Substitutions in a minibinder against a RelE/ParE family toxin

The target, a type II toxin-antitoxin system RelE/ParE family toxin from Streptomycetaceae, had the sequence: MSKYRVQYTNNALTGYNALSASTRKAFDAAVDSMSYSPRNHGSAIRGNPDRRSATLAGVITEYEVSSGVLVVTMLHVRGL

The starting design, an 80-residue minibinder, had the sequence: SLPFSDEDQVIFGAAEKAQYDFAYGGLSEEEAMKKLKKRVKRLAKEFGFTDPKEVKEIMDDASNQFKQAAEYVKEQRAKQ

Folding the sequences together gives this model.
Amino acid sequence: MSKYRVQYTNNALTGYNALSASTRKAFDAAVDSMSYSPRNHGSAIRGNPDRRSATLAGVITEYEVSSGVLVVTMLHVRGL
Amino acid sequence: SLPFSDEDQVIFGAAEKAQYDFAYGGLSEEEAMKKLKKRVKRLAKEFGFTDPKEVKEIMDDASNQFKQAAEYVKEQRAKQ
């Protein structure tokens, strides 16, 4: 089991930057935890285990798992 | 393979509004889920998704995301 590198699209980064400092801190910790086993969080979208919908520390996300290169790409981030 | 698609716009738009309705809008989880389903049907029509199997997948994905978000809200309320 290997740690995935997490990257953000411009769309996801916009939502990430809108998070409060306390929410961002909690979100970063949840993302770090997810990055060790990204398919074990959230739910598959359209039946695709590598396209996931997850709530991480109260933040709604969509991300894609690229297991061949050990990258998680955050596609969407929206805090409450 | 990374774009935030029209399907994603329906899924996450509906789930995020339902999370807001439950967290801040005074609706019960059941009421927010009911509005989510109506919103998915309306948005799917607007985006031109007419295949019943596709609309069902979108509905299920949005519902699953809202259920996750709603569990977080309930957990935070239980701490108060």

The site lay on the target's strands and adjoining loops, where hydrophobic I45, I60 and L80 sat among polar S53, T55 and H76 and basic R46, R51 and R78. The binder covered it with its N-terminal loop and helices 1 and 3. All structures and effects on binding were computed, not measured, with each verdict resting on how a prediction model rated the interface. Every trial altered the binder and was compared with the parent, the best design up to that point.

Trial 1 made Y72F in helix 3, where the tyrosine lay against target A57 and G58. The substitution was predicted to be strongly deleterious, and the binder could no longer be placed reliably. Only the hydroxyl had been removed, which suggested a role for that polar group, although it had formed no hydrogen bond to the target.

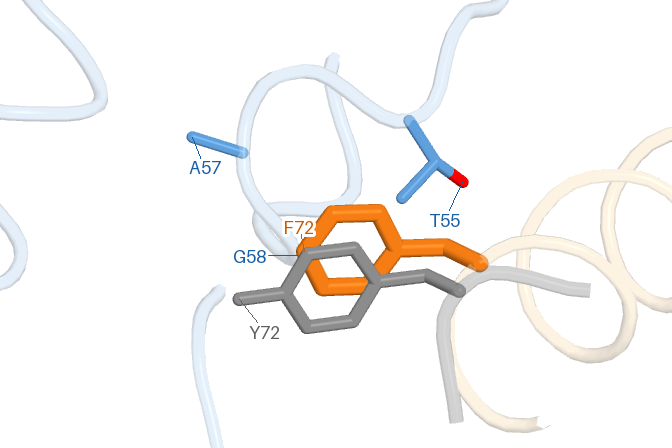
Y72F beside target T55, A57 and G58, with the old side chain in gray, the new one in orange and target residues in blue. In every panel, a dashed line is a polar contact in that particular model; the text counts only contacts that most of the models share.

In trial 2, L2S replaced a leucine in the N-terminal loop that rested on target E64, T73 and L75. The predicted effect was large and negative. No dependable binding mode emerged, perhaps because a small polar side chain could not hold the loop against that patch.

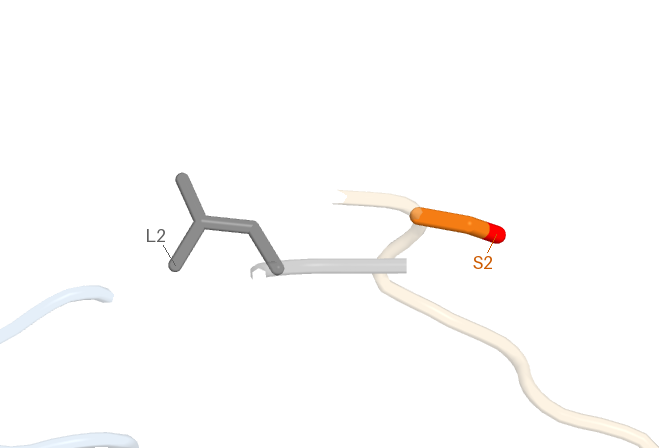
L2S, with the old binder laid onto the new pose and no target residue near enough to draw.

Trial 3, Y72S, removed the ring that covered target A57 and G58. The variant was far inferior by the score, and its placement was uncertain. A hydroxyl on a short side chain apparently could not stand in for tyrosine.

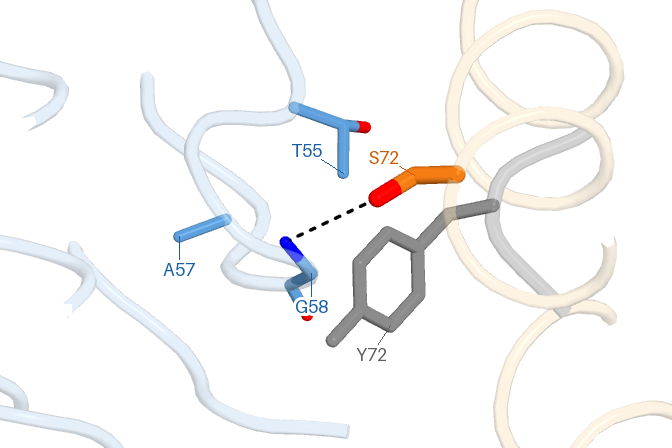
Y72S near target T55, A57 and G58.

Trial 4 introduced E16R in helix 1, where the glutamate touched target I60 and R78 and hydrogen-bonded to H76. This was predicted to destabilize the complex greatly. The model found no convincing arrangement, plausibly because the substitution brought a positive charge next to target R78.

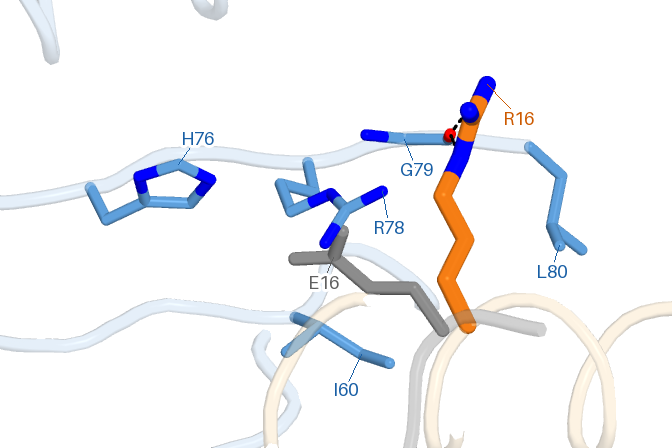
E16R among target I60, H76, R78, G79 and L80.

Trial 5 tested Q19I, also in helix 1. The glutamine had hydrogen-bonded to the backbone of target G58 and leaned on I60 and L80. The substitution was predicted to be strongly beneficial, and the variant became the parent. The isoleucine touched only target L80. Elsewhere, binder E7 gained a salt bridge to target R46, binder Y24 a hydrogen bond to the target L80 backbone, and binder N64 a contact with target S43. A nonpolar side chain probably suited the neighboring leucine better, although the wider adjustment may also have contributed.

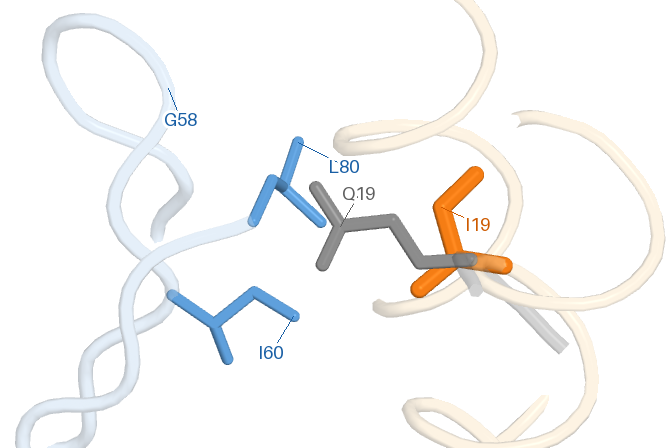
Q19I with target G58, I60 and L80.

In trial 6, E16S shortened a glutamate that now formed a salt bridge with target R78 as well as its hydrogen bond to H76. The predicted effect was strongly negative. Serine still touched target R78 but made neither polar interaction, which likely accounted for the loss. The salt bridge from binder E7 to target R46 also disappeared.

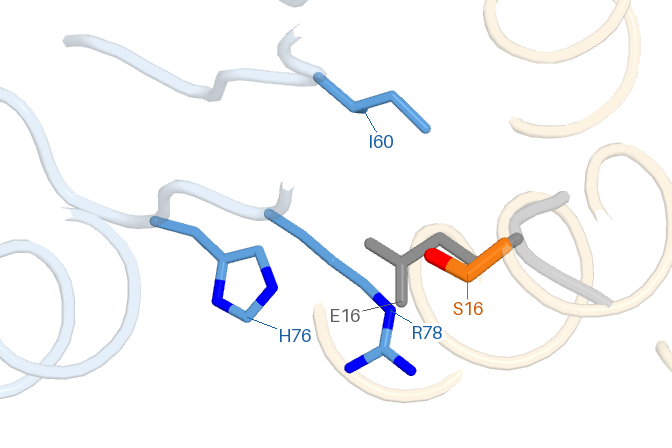
E16S facing target I60, H76 and R78.

Trial 7, Y72W, enlarged the ring lying over target A57, G58 and, in this parent, L80. It was predicted to be neutral and was not retained. Tryptophan covered the same residues, and may have served because, like tyrosine, it combines an aromatic surface with a polar group.

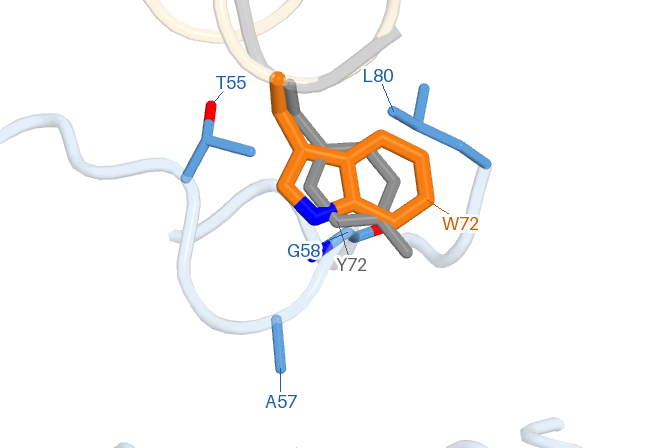
Y72W over target T55, A57, G58 and L80.

Trial 8 placed a nonpolar residue, through E16V, where the glutamate had engaged target H76 and R78. By the score, this variant was far inferior. Valine contacted target I60 and R78 without the hydrogen bond or salt bridge, and binder P3 and E7 lost their links to target R51 and R46, respectively. Added hydrophobic contact seemed a poor exchange for these polar interactions.

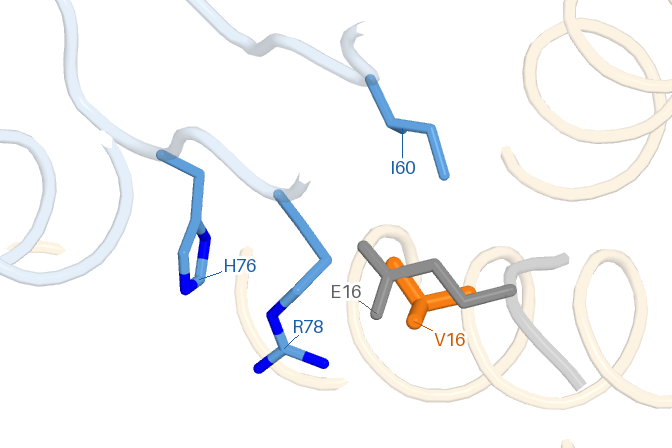
E16V beside target I60, H76 and R78.

In trial 9, Y72G deleted the side chain resting on target A57, G58 and L80. The substitution was predicted to be highly deleterious, and no reliable complex was obtained. Glycine offered no surface to replace the ring and may also have loosened helix 3.

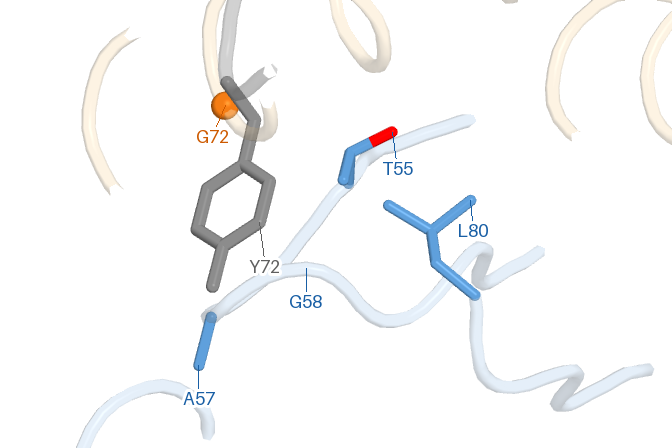
Y72G opposite target T55, A57, G58 and L80.

Trial 10 made A69V in helix 3, where the alanine sat against target I60 and L80 and had a backbone hydrogen bond with T55. It was predicted to destabilize the complex severely. Valine kept only the contact with target L80, which binder I19 no longer reached. The space was probably too tight for a branched side chain.

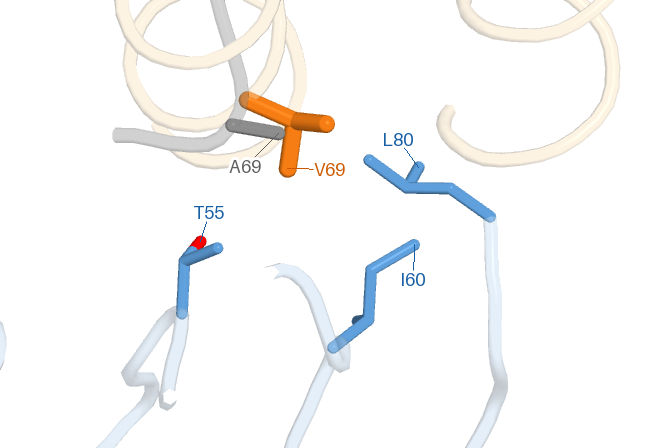
A69V among target T55, I60 and L80.

Trial 11, E16Q, removed the charge but preserved the shape of the residue paired with target H76 and R78. The predicted effect was large and negative. Glutamine hydrogen-bonded to both residues but could not form the salt bridge. Together with the arginine, serine and valine variants, this pointed to a need for negative charge at this position.

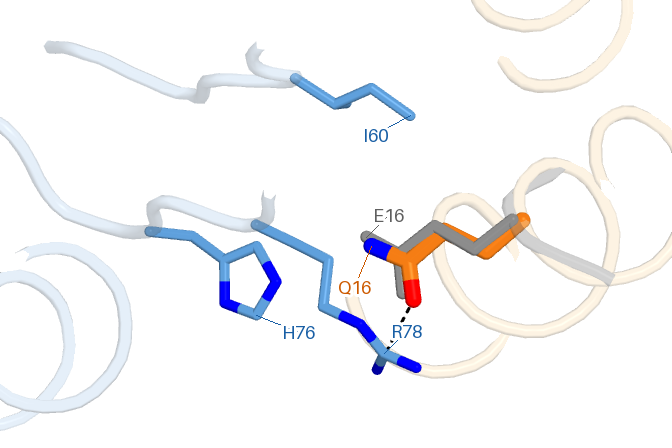
E16Q with target I60, H76 and R78.

In trial 12, E57D shortened a helix 3 glutamate that touched target R46. The variant was comparable by the score, and the parent was kept. Aspartate had no consistent partner on the target, suggesting that the original contact contributed little.

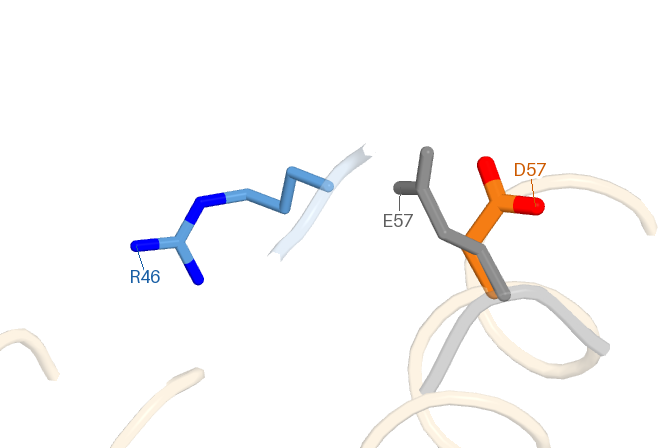
E57D near target R46.

Trial 13 introduced Q65V in helix 3, where the glutamine hydrogen-bonded to target S53 and T55 and lay against I60. The substitution was predicted to stabilize the complex and was carried forward with Q19I. Valine only grazed target I45, S53 and I60, while binder F12, N64 and Q68 lost their respective contacts with target I45, S43 and A54. The contacts therefore did not explain the gain. Possibly, burying the polar amide had cost more than its hydrogen bonds returned.

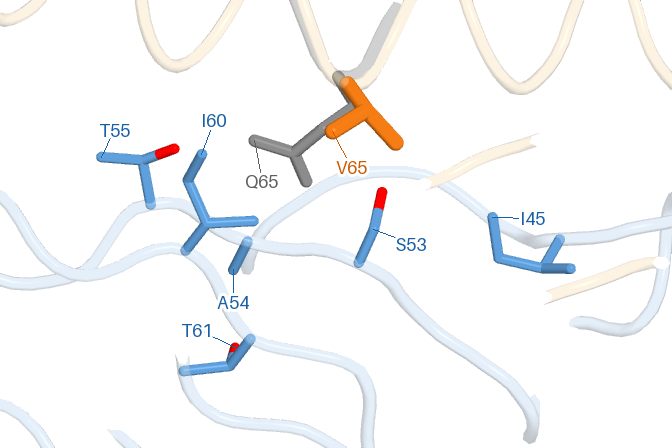
Q65V facing target I45, S53, A54, T55, I60 and T61.

Trial 14, D8E, lengthened a helix 1 aspartate that formed salt bridges with target R46 and R51, close to acidic E62. The predicted effect was negative. Glutamate kept the bridge to target R51, lost the one to R46 and pressed against E62. Although binder E54 and E57 now paired with target R46, the shorter acid seemed better placed to reach both arginines without crowding a like charge.

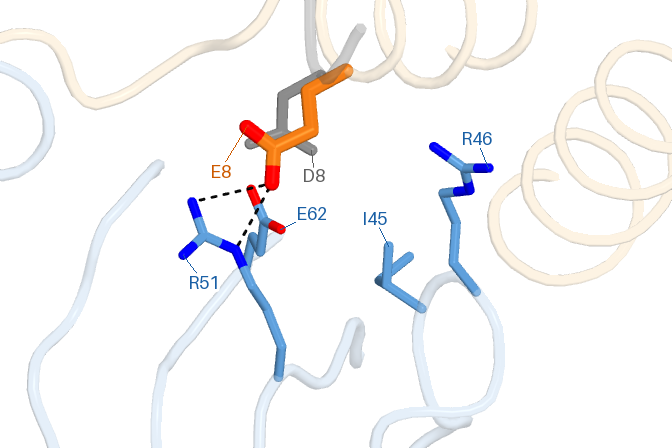
D8E among target I45, R46, R51 and E62.

Trial 15 applied Y72W to the new parent, whose tyrosine contacted target T55, A57, G58 and L80. The effect was again predicted to be neutral, and tyrosine stayed. Tryptophan preserved these contacts, consistent with either ring fitting here, though binder A69 parted from target L80.

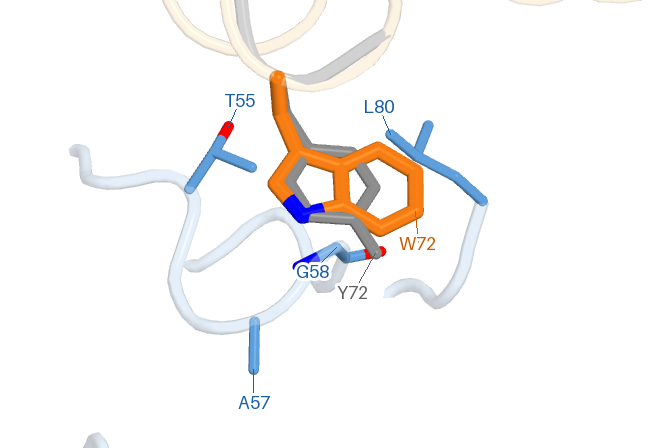
Y72W against target T55, A57, G58 and L80.

In trial 16, S5V altered a serine in the N-terminal loop that only brushed target R46. The variant was about level with the parent by the score and was not adopted. Valine made equally little contact, so the position appeared peripheral.

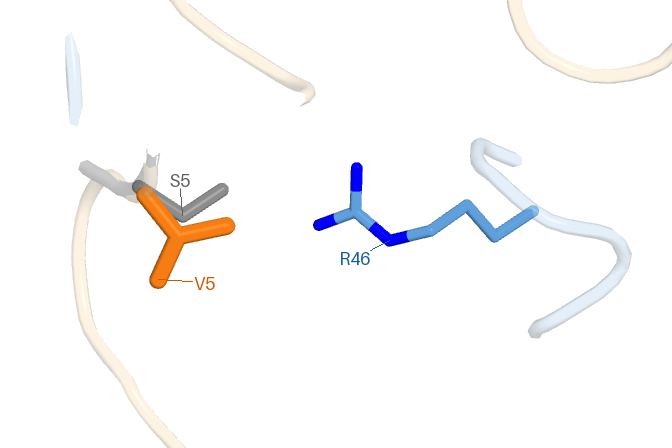
S5V beside target R46.

Trial 17 made D61E in helix 3, where the aspartate rested on target I45 and hydrogen-bonded to the backbone of R46. It was predicted to be strongly deleterious. Glutamate retained both interactions, so its own contacts left the result unexplained. Accommodating the longer side chain may have shifted the binder, whose F12, E57 and A69 lost touch with target T61, R46 and L80, respectively.

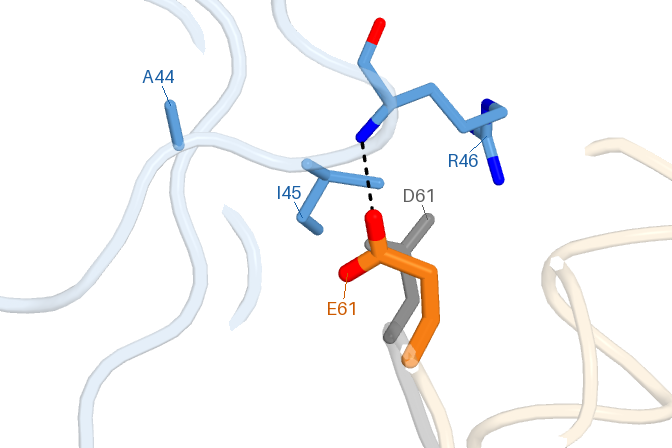
D61E with target A44, I45 and R46.

Trial 18, D61L, put a hydrophobic residue in place of the same aspartate, beside target I45 and the R46 backbone. The variant was inferior by the score. Leucine kept the contact with target I45 but could not accept the hydrogen bond. Taken with the glutamate variant, this suggested that both length and polarity mattered.

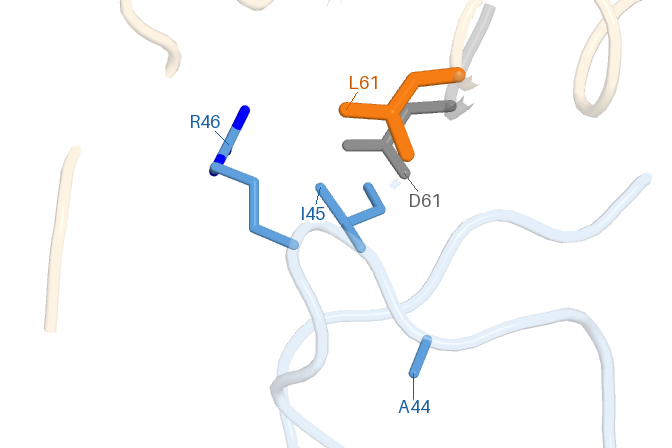
D61L alongside target A44, I45 and R46.

Trial 19 tested E16S in the current parent, where the glutamate still bonded to target H76 and paired with R78. The substitution was predicted to be deleterious, though less severely than in the earlier background. Serine merely touched target R78, presumably lacking the reach and charge to do more.

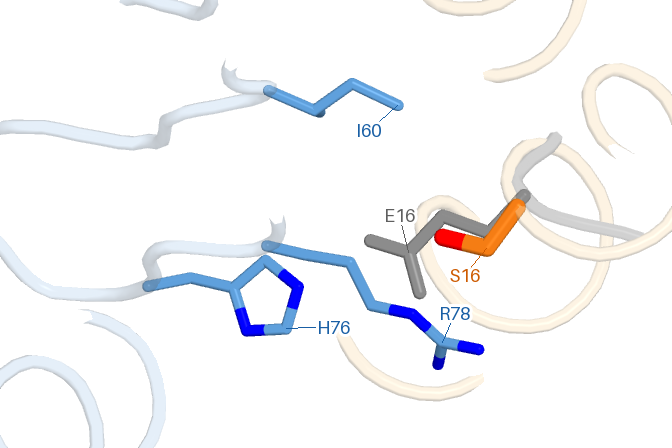
E16S near target I60, H76 and R78.

The best design overall was the Q19I/Q65V variant from trial 13, which was far superior to the start by the score and had a confidently predicted interface. Its sequence was: SLPFSDEDQVIFGAAEKAIYDFAYGGLSEEEAMKKLKKRVKRLAKEFGFTDPKEVKEIMDDASNVFKQAAEYVKEQRAKQ

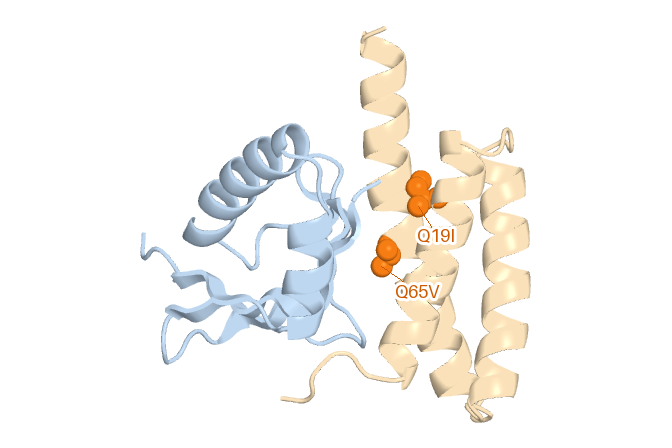
The whole final complex, with the target in pale blue, the binder in pale orange and the side chains changed by Q19I/Q65V as orange spheres.

Against this target, the predictions favored acidic side chains of the right length opposite the arginines. These were binder E16 at target H76 and R78, binder D8 between target R46 and R51, and binder D61 at the target R46 backbone. They also favored a large aromatic residue with a polar group, tyrosine or tryptophan, at binder position 72 over target A57 and G58, with a small alanine at binder position 69. Branched nonpolar residues were preferred to glutamine at binder position 19, beside target L80, and at binder position 65, near target I60. Binder F12 spanned the target strands from S53 to H76 but was never varied, so its importance was inferred from contacts alone.

The predictions disfavored neutralizing or reversing the charge of binder E16, lengthening D8 or D61, and placing leucine at position 61 or valine at 69. They also weighed against phenylalanine, serine or glycine at binder position 72 and, in the starting design, serine in place of L2. Binder positions 5 and 57 tolerated the substitutions tried, with no predicted gain.